Minibinder mutations against an ABC transporter ATP-binding protein

A phenylalanine in a surface loop marks the binding site on the target, an ABC transporter ATP-binding protein from the TACK group. Nearby helices add a mix of nonpolar and charged side chains. All structures and binding outcomes here come from computation, and none has been measured.

Target sequence: MSLLLECIGLSKHFGGIPAVDDVTFRLQEKELKCIIGPNGAGKTTLLNLIAGLLKPEAGRIIFKGKDITGLSAHRRAKLGIARTFQLTTVFQKMNVYENLLIANSGRASILDLAETMGLGNKLDRKVSHLSYVDKKRLEIAMAVALNPTLLLLDEPFSGLSEDEIRELTVQIKDLSDKMTVLMIEHKISKVCDLAHRITVLNDGKIICDGKPDEALNDPTVRKVYWKYE

Starting binder, 78 residues: MDLKKLKEKAREYLREESSSSYSEKVLKAIEEFLKIQEKGEIDAESLRKFLKSLSQEIAHLFYLVYSSVAQEFAVAEQ

In silico complex, binder last:
């Protein structure tokens, strides 16, 4: 009933290096799940395979019961998979309202989109004058404006202070009540209070999939993070 | 971003659309936006006039295609 996304035996190589190596991955409806692991573990590659920005060399991707493996990123977006993208997709000389207007699918009010990410009082603010965290919030709001069933967040905490992460965590939690969220990050400590479940990747393979406390206490996970200290 | 490659990829995505009328309008919107960007002086008034010139359906398709292509080029830089 609740399975939204299933990746089955996914593989992707770059120059003979297995960036993603026989990965089977599941995501339930209305789940906030985080993929973590050290740099080079395959996190961004897996996210890009799901988004249709990369083609797998083996395996399948099932979304809402349909095989989407051969579909373009554009078609996957129309099916309800939205991904945050770096600041290059944000129109910096326009205000917050105007950015949200261009992204809006027509199913939500601009004020509601802005308030979801704490931007309700900044609609007239020029994007180039926003703080870095508020630019991150706008990127997420523009992805939400596509009215997704599955929202993909690519390292949303990168470059933020601890106070800024705490603020953004509240907003991401609120989003997870309305849609399924898949998020990649580097450190378990940043997501253990946020994620319902965590998948740990290392060298292109899943080494743990469970609740946050199970991942924190997993001996294989500890060896991986301890080794890269 | 290479503007010629962006146009080529956008046309590829738009071949997947069921309406050729919307596809042509979206291609024109992308070309107009790129001309505004190419001049190097994007101001808010020019962008507002551009957005107001589009129906909501065309604006949404424009953004969806543009963001998909931009993301694809960013991934290719890895």
């Amino acid at each position: 009933m609740s399975l939204l996304l299933e990746c089955i035996g996914l593989s992707k190589h770059f120059g003979g290096i297995p960036a993603v190596d026989d990965v089977t991955f599941r995501l339930q409806e209305k789940e906030l799940k985080c993929i973590i692991g050290p740099n080079g573990a395959g996190k961004t590659t897996l996210l890009n395979l799901i988004a249709g920005l990369l083609k797998p060399e083996a395996g399948r991707i099932i979304f809402k019961g349909k095989d989407i493996t051969g579909l373009s990123a554009h078609r996957r977006a129309k099916l309800g998979i939205a991904r945050t993208f770096q600041l290059t997709t944000v129109f910096q000389k326009m205000n917050v309202y105007e950015n949200l207007l261009i992204a809006n699918s027509g199913r939500a009010s601009i004020l509601d989109l802005a308030e979801t990410m704490g931007l309700g009082n900044k609609l007239d603010r020029k994007v180039s004058h926003l703080s870095y965290v508020d630019k991150k919030r706008l990127e997420i709001a523009m992805a939400v404006a596509l009215n997704p069933t599955l929202l993909l967040l690519d390292e949303p905490f990168s470059g933020l202070s601890e106070d800024e992460i705490r603020e953004l965590t509240v907003q991401i939690k609120d989003l997870s009540d309305k849609m399924t969220v898949l998020m990649i990050e580097h450190k378990i400590s940043k997501v253990c209070d946020l994620a319902h479940r965590i998948t740990v990747l290392n060298d292109g393979k899943i080494i743990c999939d469970g609740k946050p406390d199970e991942a924190l206490n997993d001996p294989t996970v500890r060896k991986v993070y301890w080794k890269y200290e | 971003m290479d503007l010629k490659k962006l146009k080529e990829k956008a046309r590829e995505y738009l071949r997947e659309e069921s309406s050729s009328s919307y596809s042509e309008k979206v291609l024109k919107a992308i070309e107009e936006f790129l001309k505004i960007q190419e001049k190097g002086e994007i101001d808010a008034e020019s962008l507002r006039k551009f957005l107001k010139s589009l129906s909501q359906e065309i604006a949404h398709l424009f953004y969806l295609v543009y963001s998909s292509v931009a993301q694809e080029f960013a991934v290719a830089e890895q």

The binder has four helices. On helix 4, Tyr63 lies against that phenylalanine, Phe91, and against target Ile102, Ala103, Met142 and Leu146. Its neighbour Leu64 meets target His74, Ala77, Lys78 and Leu146, and the end of the helix reaches target Leu53 and Phe85. Helices 2 and 3 cover target Phe91, Met94 and Glu98, while helix 1 and the following loop face the target stretch from Ser72 to Lys78. Each mutant is made from, and compared with, the working design, meaning the best one so far.

1. Relative to the starting design, V69A with A70V is predicted to bind better. Both positions are on helix 4. Ala70 only grazes target Phe85, whereas Val70 rests against target Thr88; position 69 has no lasting contact in either form. Elsewhere, binder Tyr66 and Val75 pick up target Phe91 and Phe85, respectively, and Gln71 gains a hydrogen bond to the target Arg83 backbone, although binder Ile42 loses its backbone bond to target Lys93. The larger valine may fill a gap, but its share cannot be separated from that of V69A. Both mutations enter the working design.

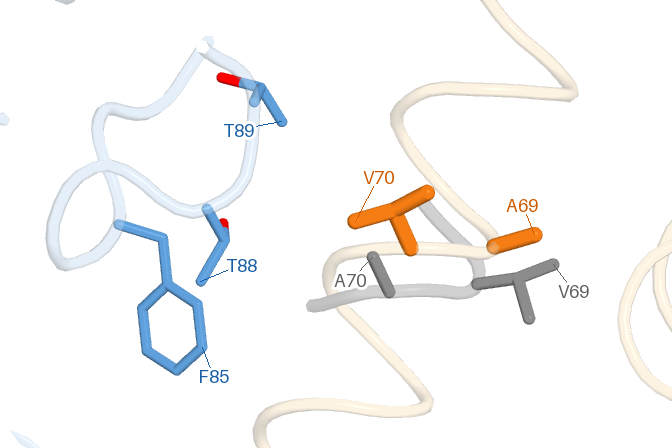
A70V and V69A near target Phe85, Thr88 and Thr89, with old side chains in gray, new ones in orange and target residues in blue. Each close-up shows one of several predicted models, with close polar atoms joined by dashes; the discussion ignores those that don't recur across predictions.

2. The Y13G, F33H mutant is expected to bind the target worse. On helix 1, Tyr13 lies against target Ser72 and His74, while Gly13 offers just a backbone hydrogen bond to His74. On helix 2, His33 keeps the contact that Phe33 makes with target Phe91. Glycine removes packing surface and tends to weaken helices, and histidine is a more polar partner for a phenyl ring, so either could outweigh gains elsewhere, including a salt bridge from binder Glu16 to target Arg75. Neither is kept.

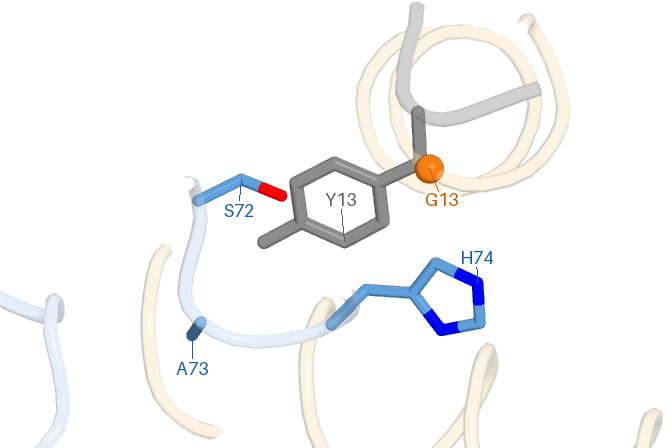
Y13G beside target Ser72, Ala73 and His74.

3. If E17K, F33L and D43S are introduced, the prediction is impaired binding. Glu17, in a binder loop, hydrogen-bonds to target His74 and forms a salt bridge with target Lys78. Lys17 holds neither, plausibly because like charges repel. Leu33 touches target Val90 instead of Phe91, and loop position 43 stays out of contact. Binder Glu16 also loses its hydrogen bond to target Ser72. The charge reversal is a likely contributor, though it is not tested alone. The working design stands.

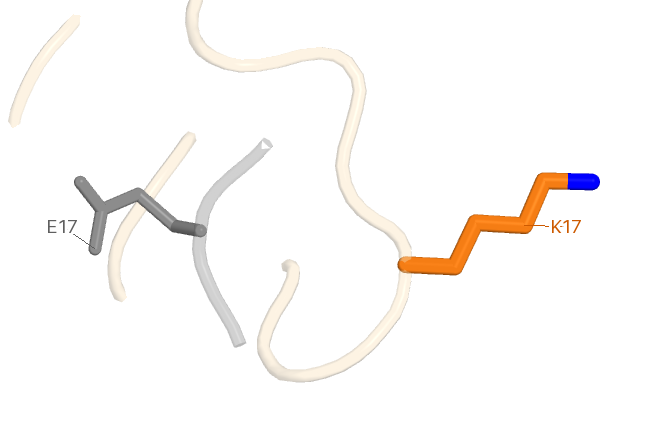
E17K, with the old binder laid onto the new pose and no target residue close enough to draw.

4. The binder bearing S18I and Q56M underperforms the working design in predicted binding. Loop position 18 makes no steady contact before or after. On helix 4, Gln56 skims target Ser105 and Arg107, while Met56 settles against Ser105, to which binder His60 now hydrogen-bonds. These contacts do not explain the decline. Both mutations are dropped.

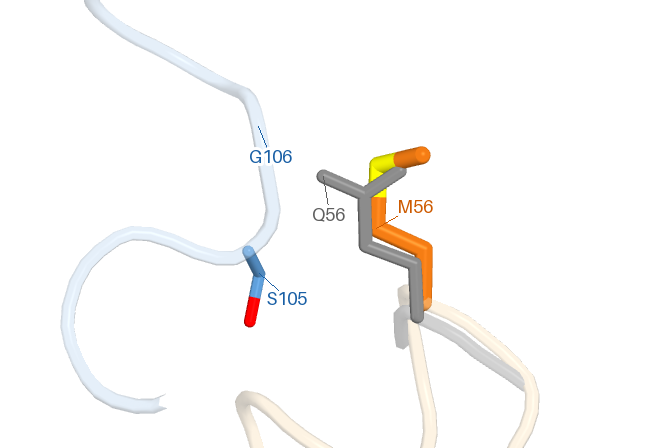
Q56M near target Ser105 and Gly106, with the old binder overlaid on the new pose.

5. For Y13H with V70K, the predicted outcome is about the same affinity. His13 retains the tyrosine's contact with target His74 and hydrogen-bonds to both it and target Ser72. Lys70 leans on target Thr88 as valine does, presumably through its hydrocarbon stem. Binder Ser68 gains a hydrogen bond to the target backbone at His74, while binder Gln71 loses its bond at Arg83. The exchanges may roughly cancel, and the working design is unchanged.

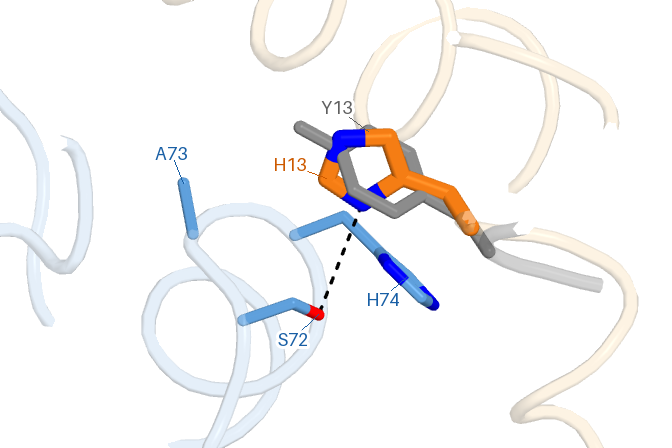
Y13H with target Ser72, Ala73 and His74.

6. Relative to the working design, the combination of Q37A, I42V and L64E is predicted to bind far worse. Binder Leu64 nestles against target Ala77, Lys78 and Leu146; Glu64 trades that packing for a salt bridge to Lys78. Position 37, on helix 2, loses only a faint touch on target Phe91, and loop position 42 has no steady contact in either form. The likeliest reading is that an ion pair cannot repay the cost of putting a carboxylate in a largely nonpolar spot. None is carried forward.

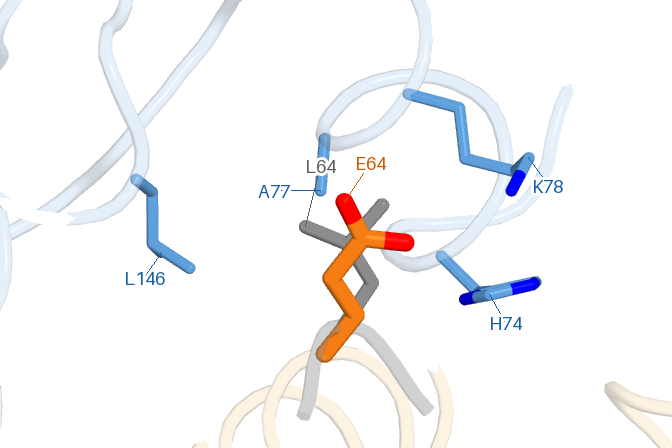
L64E among target His74, Ala77, Lys78 and Leu146.

7. The D43Q, A74K mutant is expected to bind about equally well. Position 43 again makes no steady contact. Near the end of helix 4, Lys74 keeps the alanine's contact with target Phe85 and extends to target Thr88. There seems to be room for a long side chain here, with no evident reward, and neither mutation is adopted.

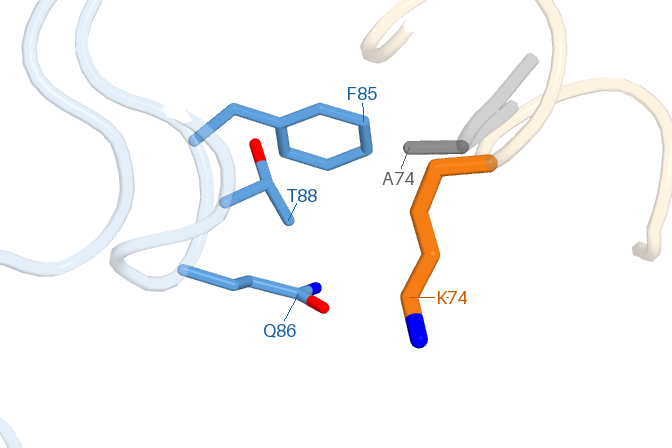
A74K beside target Phe85, Gln86 and Thr88.

8. If E17L and L64Q are introduced, the computed verdict is a large impairment. Leu17 gives up the glutamate's hydrogen bond to target His74 and salt bridge to target Lys78, and scarcely reaches either. Gln64 loses the leucine's packing, retaining only a brush with target Leu146. New contacts from binder Ile42, His60 and Phe62 do not compensate. Glutamine is neutral, so polarity at position 64 may be harmful even without charge, although E17L could share the blame. Both are discarded.

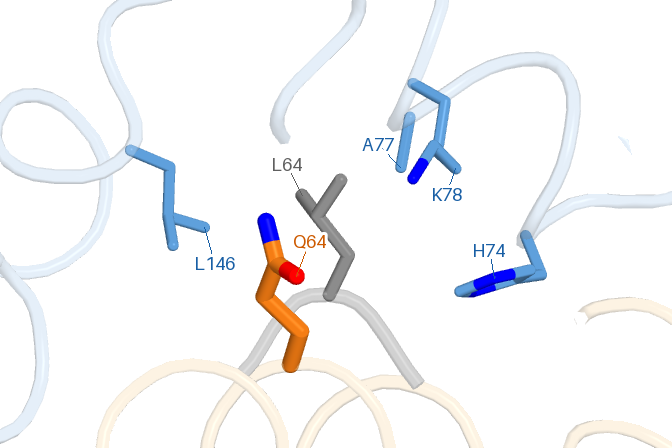
L64Q among target His74, Ala77, Lys78 and Leu146.

9. The binder bearing L51F is predicted to outperform the working design. On helix 3, Leu51 contacts target Ile102, whereas Phe51 spans target Phe91, Met94 and Ile102. The backbone bond from binder Ile42 to target Lys93 returns, and binder Gln56 and His60 hydrogen-bond to the target backbone at Asn104 and Ala103, respectively. As the sole mutation, L51F earns the credit, probably because its ring covers this hydrophobic patch more fully. It joins the working design.

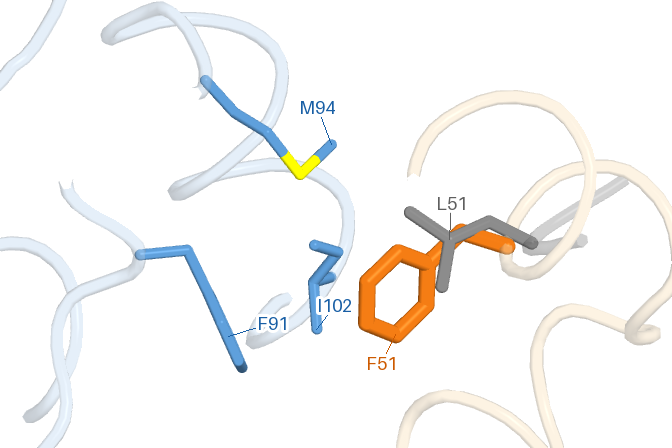
L51F with target Phe91, Met94 and Ile102, the old binder superimposed on the new pose.

10. For Q71M with E77A, the predicted outcome is a gain of affinity. Both are on helix 4. Gln71 lies against target Leu53 and Phe85 and hydrogen-bonds to the target Arg83 backbone; Met71 forgoes the bond and packs against all of these residues. Binder position 77 has no steady contact either way. A flexible nonpolar chain may suit the leucine and phenylalanine better than an amide does, though alanine could also help by stabilizing the helix. Both are retained.

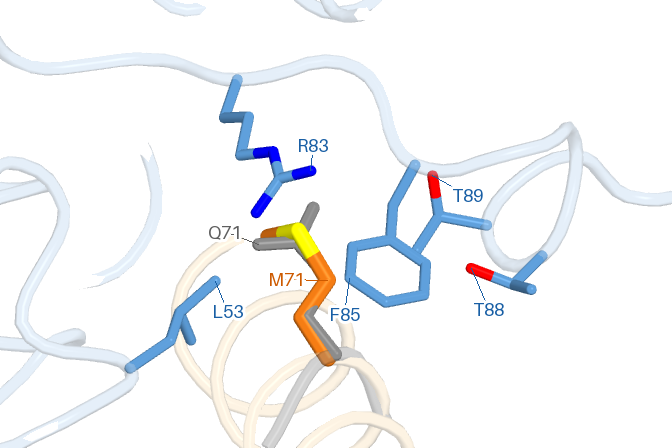
Q71M near target Leu53, Arg83, Phe85, Thr88 and Thr89.

11. Relative to the working design, the E17L, I42M, V65T mutant is predicted to bind about the same. Leu17 loses the glutamate's polar bonds but this time lies against target His74 and Lys78. Met42 loses the backbone bond to target Lys93. On helix 4, Thr65 turns a marginal contact with target His74 into packing and a hydrogen bond. Binder Leu64 shifts from target Leu146 toward His74 and Lys78. The salt bridge at position 17 thus appears replaceable in this setting, which points toward L64Q as the main problem in mutant 8. The working design stays as it is.

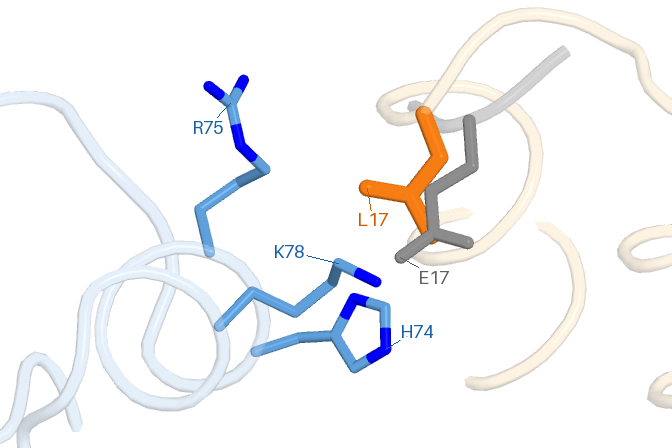
E17L beside target His74, Arg75 and Lys78.

12. The E16D, A59E, E72F mutant is expected to bind far worse. On helix 1, Glu16 hydrogen-bonds to target Ser72 and rests on target Arg75, while the shorter Asp16 holds neither. On helix 4, Ala59 sits at the edge of target Ile102, but Glu59 meets target His74 instead, and Phe72 loses the glutamate's slight touch on target Leu53. The binder shifts as a whole, and its His60 and Leu64 leave target Asn104 and Leu146. A charge facing Ile102 may drive the move, but the three effects cannot be separated. None is kept.

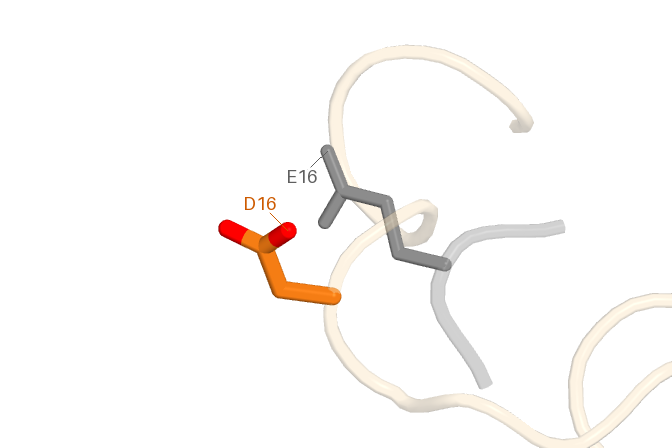
E16D, with the old binder overlaid on the new pose and no target residue near enough to show.

13. If R48K and L64Y are introduced, the prediction is severely impaired binding. On helix 3, Lys48 preserves the salt bridge with target Glu98 but not the arginine's packing against it. Tyr64 still touches target Leu146 but exchanges target Ala77 for Phe85. Next door, binder Tyr63 loses its hydrogen bonds to target Thr89, and binder His60 comes off Leu146. This suggests that the ring is too bulky and disturbs its neighbours, although R48K may add to the damage. Both are set aside.

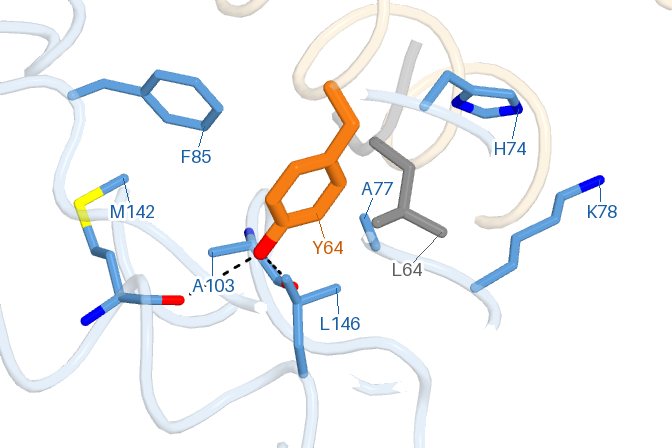
L64Y with target His74, Ala77, Lys78, Phe85, Ala103, Met142 and Leu146.

14. The binder bearing Q37L, A44G and A59M outperforms the working design in modelled binding. Where Ala59 hardly reaches target Ile102, Met59 lies across it and target Leu101. Position 37 has no steady contact, and position 44, on helix 3, remains at the fringe of target Lys93. Added hydrophobic contact at position 59 is the most visible explanation, and would fit the poor showing of the mutant with glutamate there, but it is not isolated. All three pass into the working design.

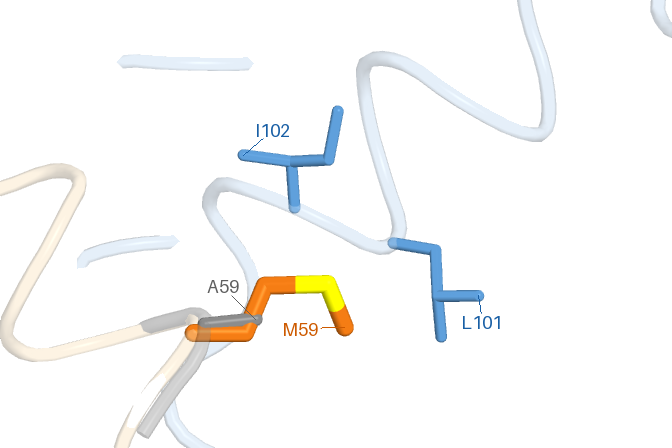
A59M beside target Leu101 and Ile102.

15. For L64M with S67N, the predicted outcome is essentially no change in affinity. Met64 keeps target Ala77 and contacts target Lys78 in place of Leu146. Also on helix 4, Asn67 adds a hydrogen bond to the serine's contact with target Thr89, while binder Val70 loses target Thr88. Methionine, being nonpolar and flexible, seems to stand in for leucine more readily than glutamate, glutamine or tyrosine. Neither mutation is taken up.

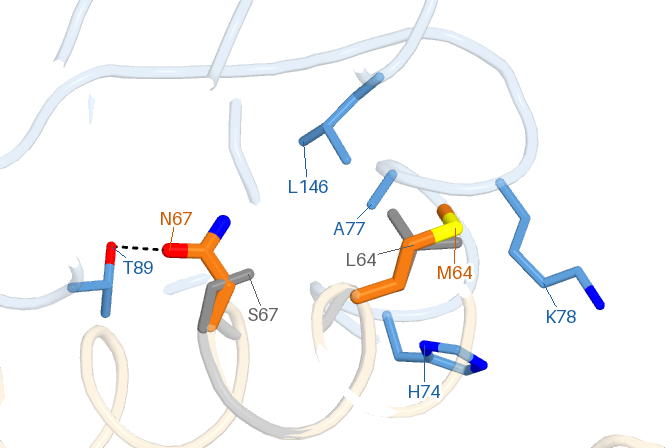
L64M and S67N with target His74, Ala77, Lys78, Thr89 and Leu146.

The best design overall is mutant 14, which carries Q37L, A44G, L51F, A59M, V69A, A70V, Q71M and E77A. It is predicted to bind far better than the starting design, and its interface is modelled with confidence.

Final sequence: MDLKKLKEKAREYLREESSSSYSEKVLKAIEEFLKILEKGEIDGESLRKFFKSLSQEIMHLFYLVYSSAVMEFAVAAQ

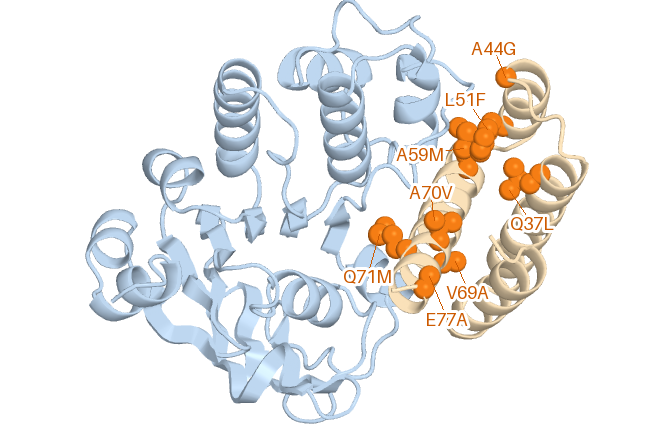
The whole final complex, with the target in pale blue, the binder in pale orange and side chains that differ from the start as orange spheres.

The predictions favor an interface carried by a largely nonpolar face of helix 4. Binder Tyr63, never varied, sits at its centre, packing among target Phe91, Ile102 and their neighbours and hydrogen-bonding to target Thr89. The clearest single preference is for phenylalanine at binder position 51, over target Phe91, Met94 and Ile102. Combined mutations also support methionine at 59 against target Leu101 and Ile102, valine at 70 against target Thr88, and methionine at 71 against target Leu53 and Phe85. Position 64 appears to need a medium-sized nonpolar side chain, either leucine or methionine.

At the polar edges, the favored designs keep a ring at binder position 13 against target His74, Glu16 within reach of target Ser72, Glu17 beside target Lys78 (though leucine can be tolerated), and Arg48 paired with target Glu98. With the caution that each comes alongside other mutations, the predictions argue against a polar or bulky aromatic residue at 64, a negative charge at 59, a positive charge at 17, and shortening the side chains at 13 and 16 to glycine and aspartate. A new hydrogen bond or salt bridge is not by itself a sign of better predicted binding; the gains here accompany fuller packing against the target.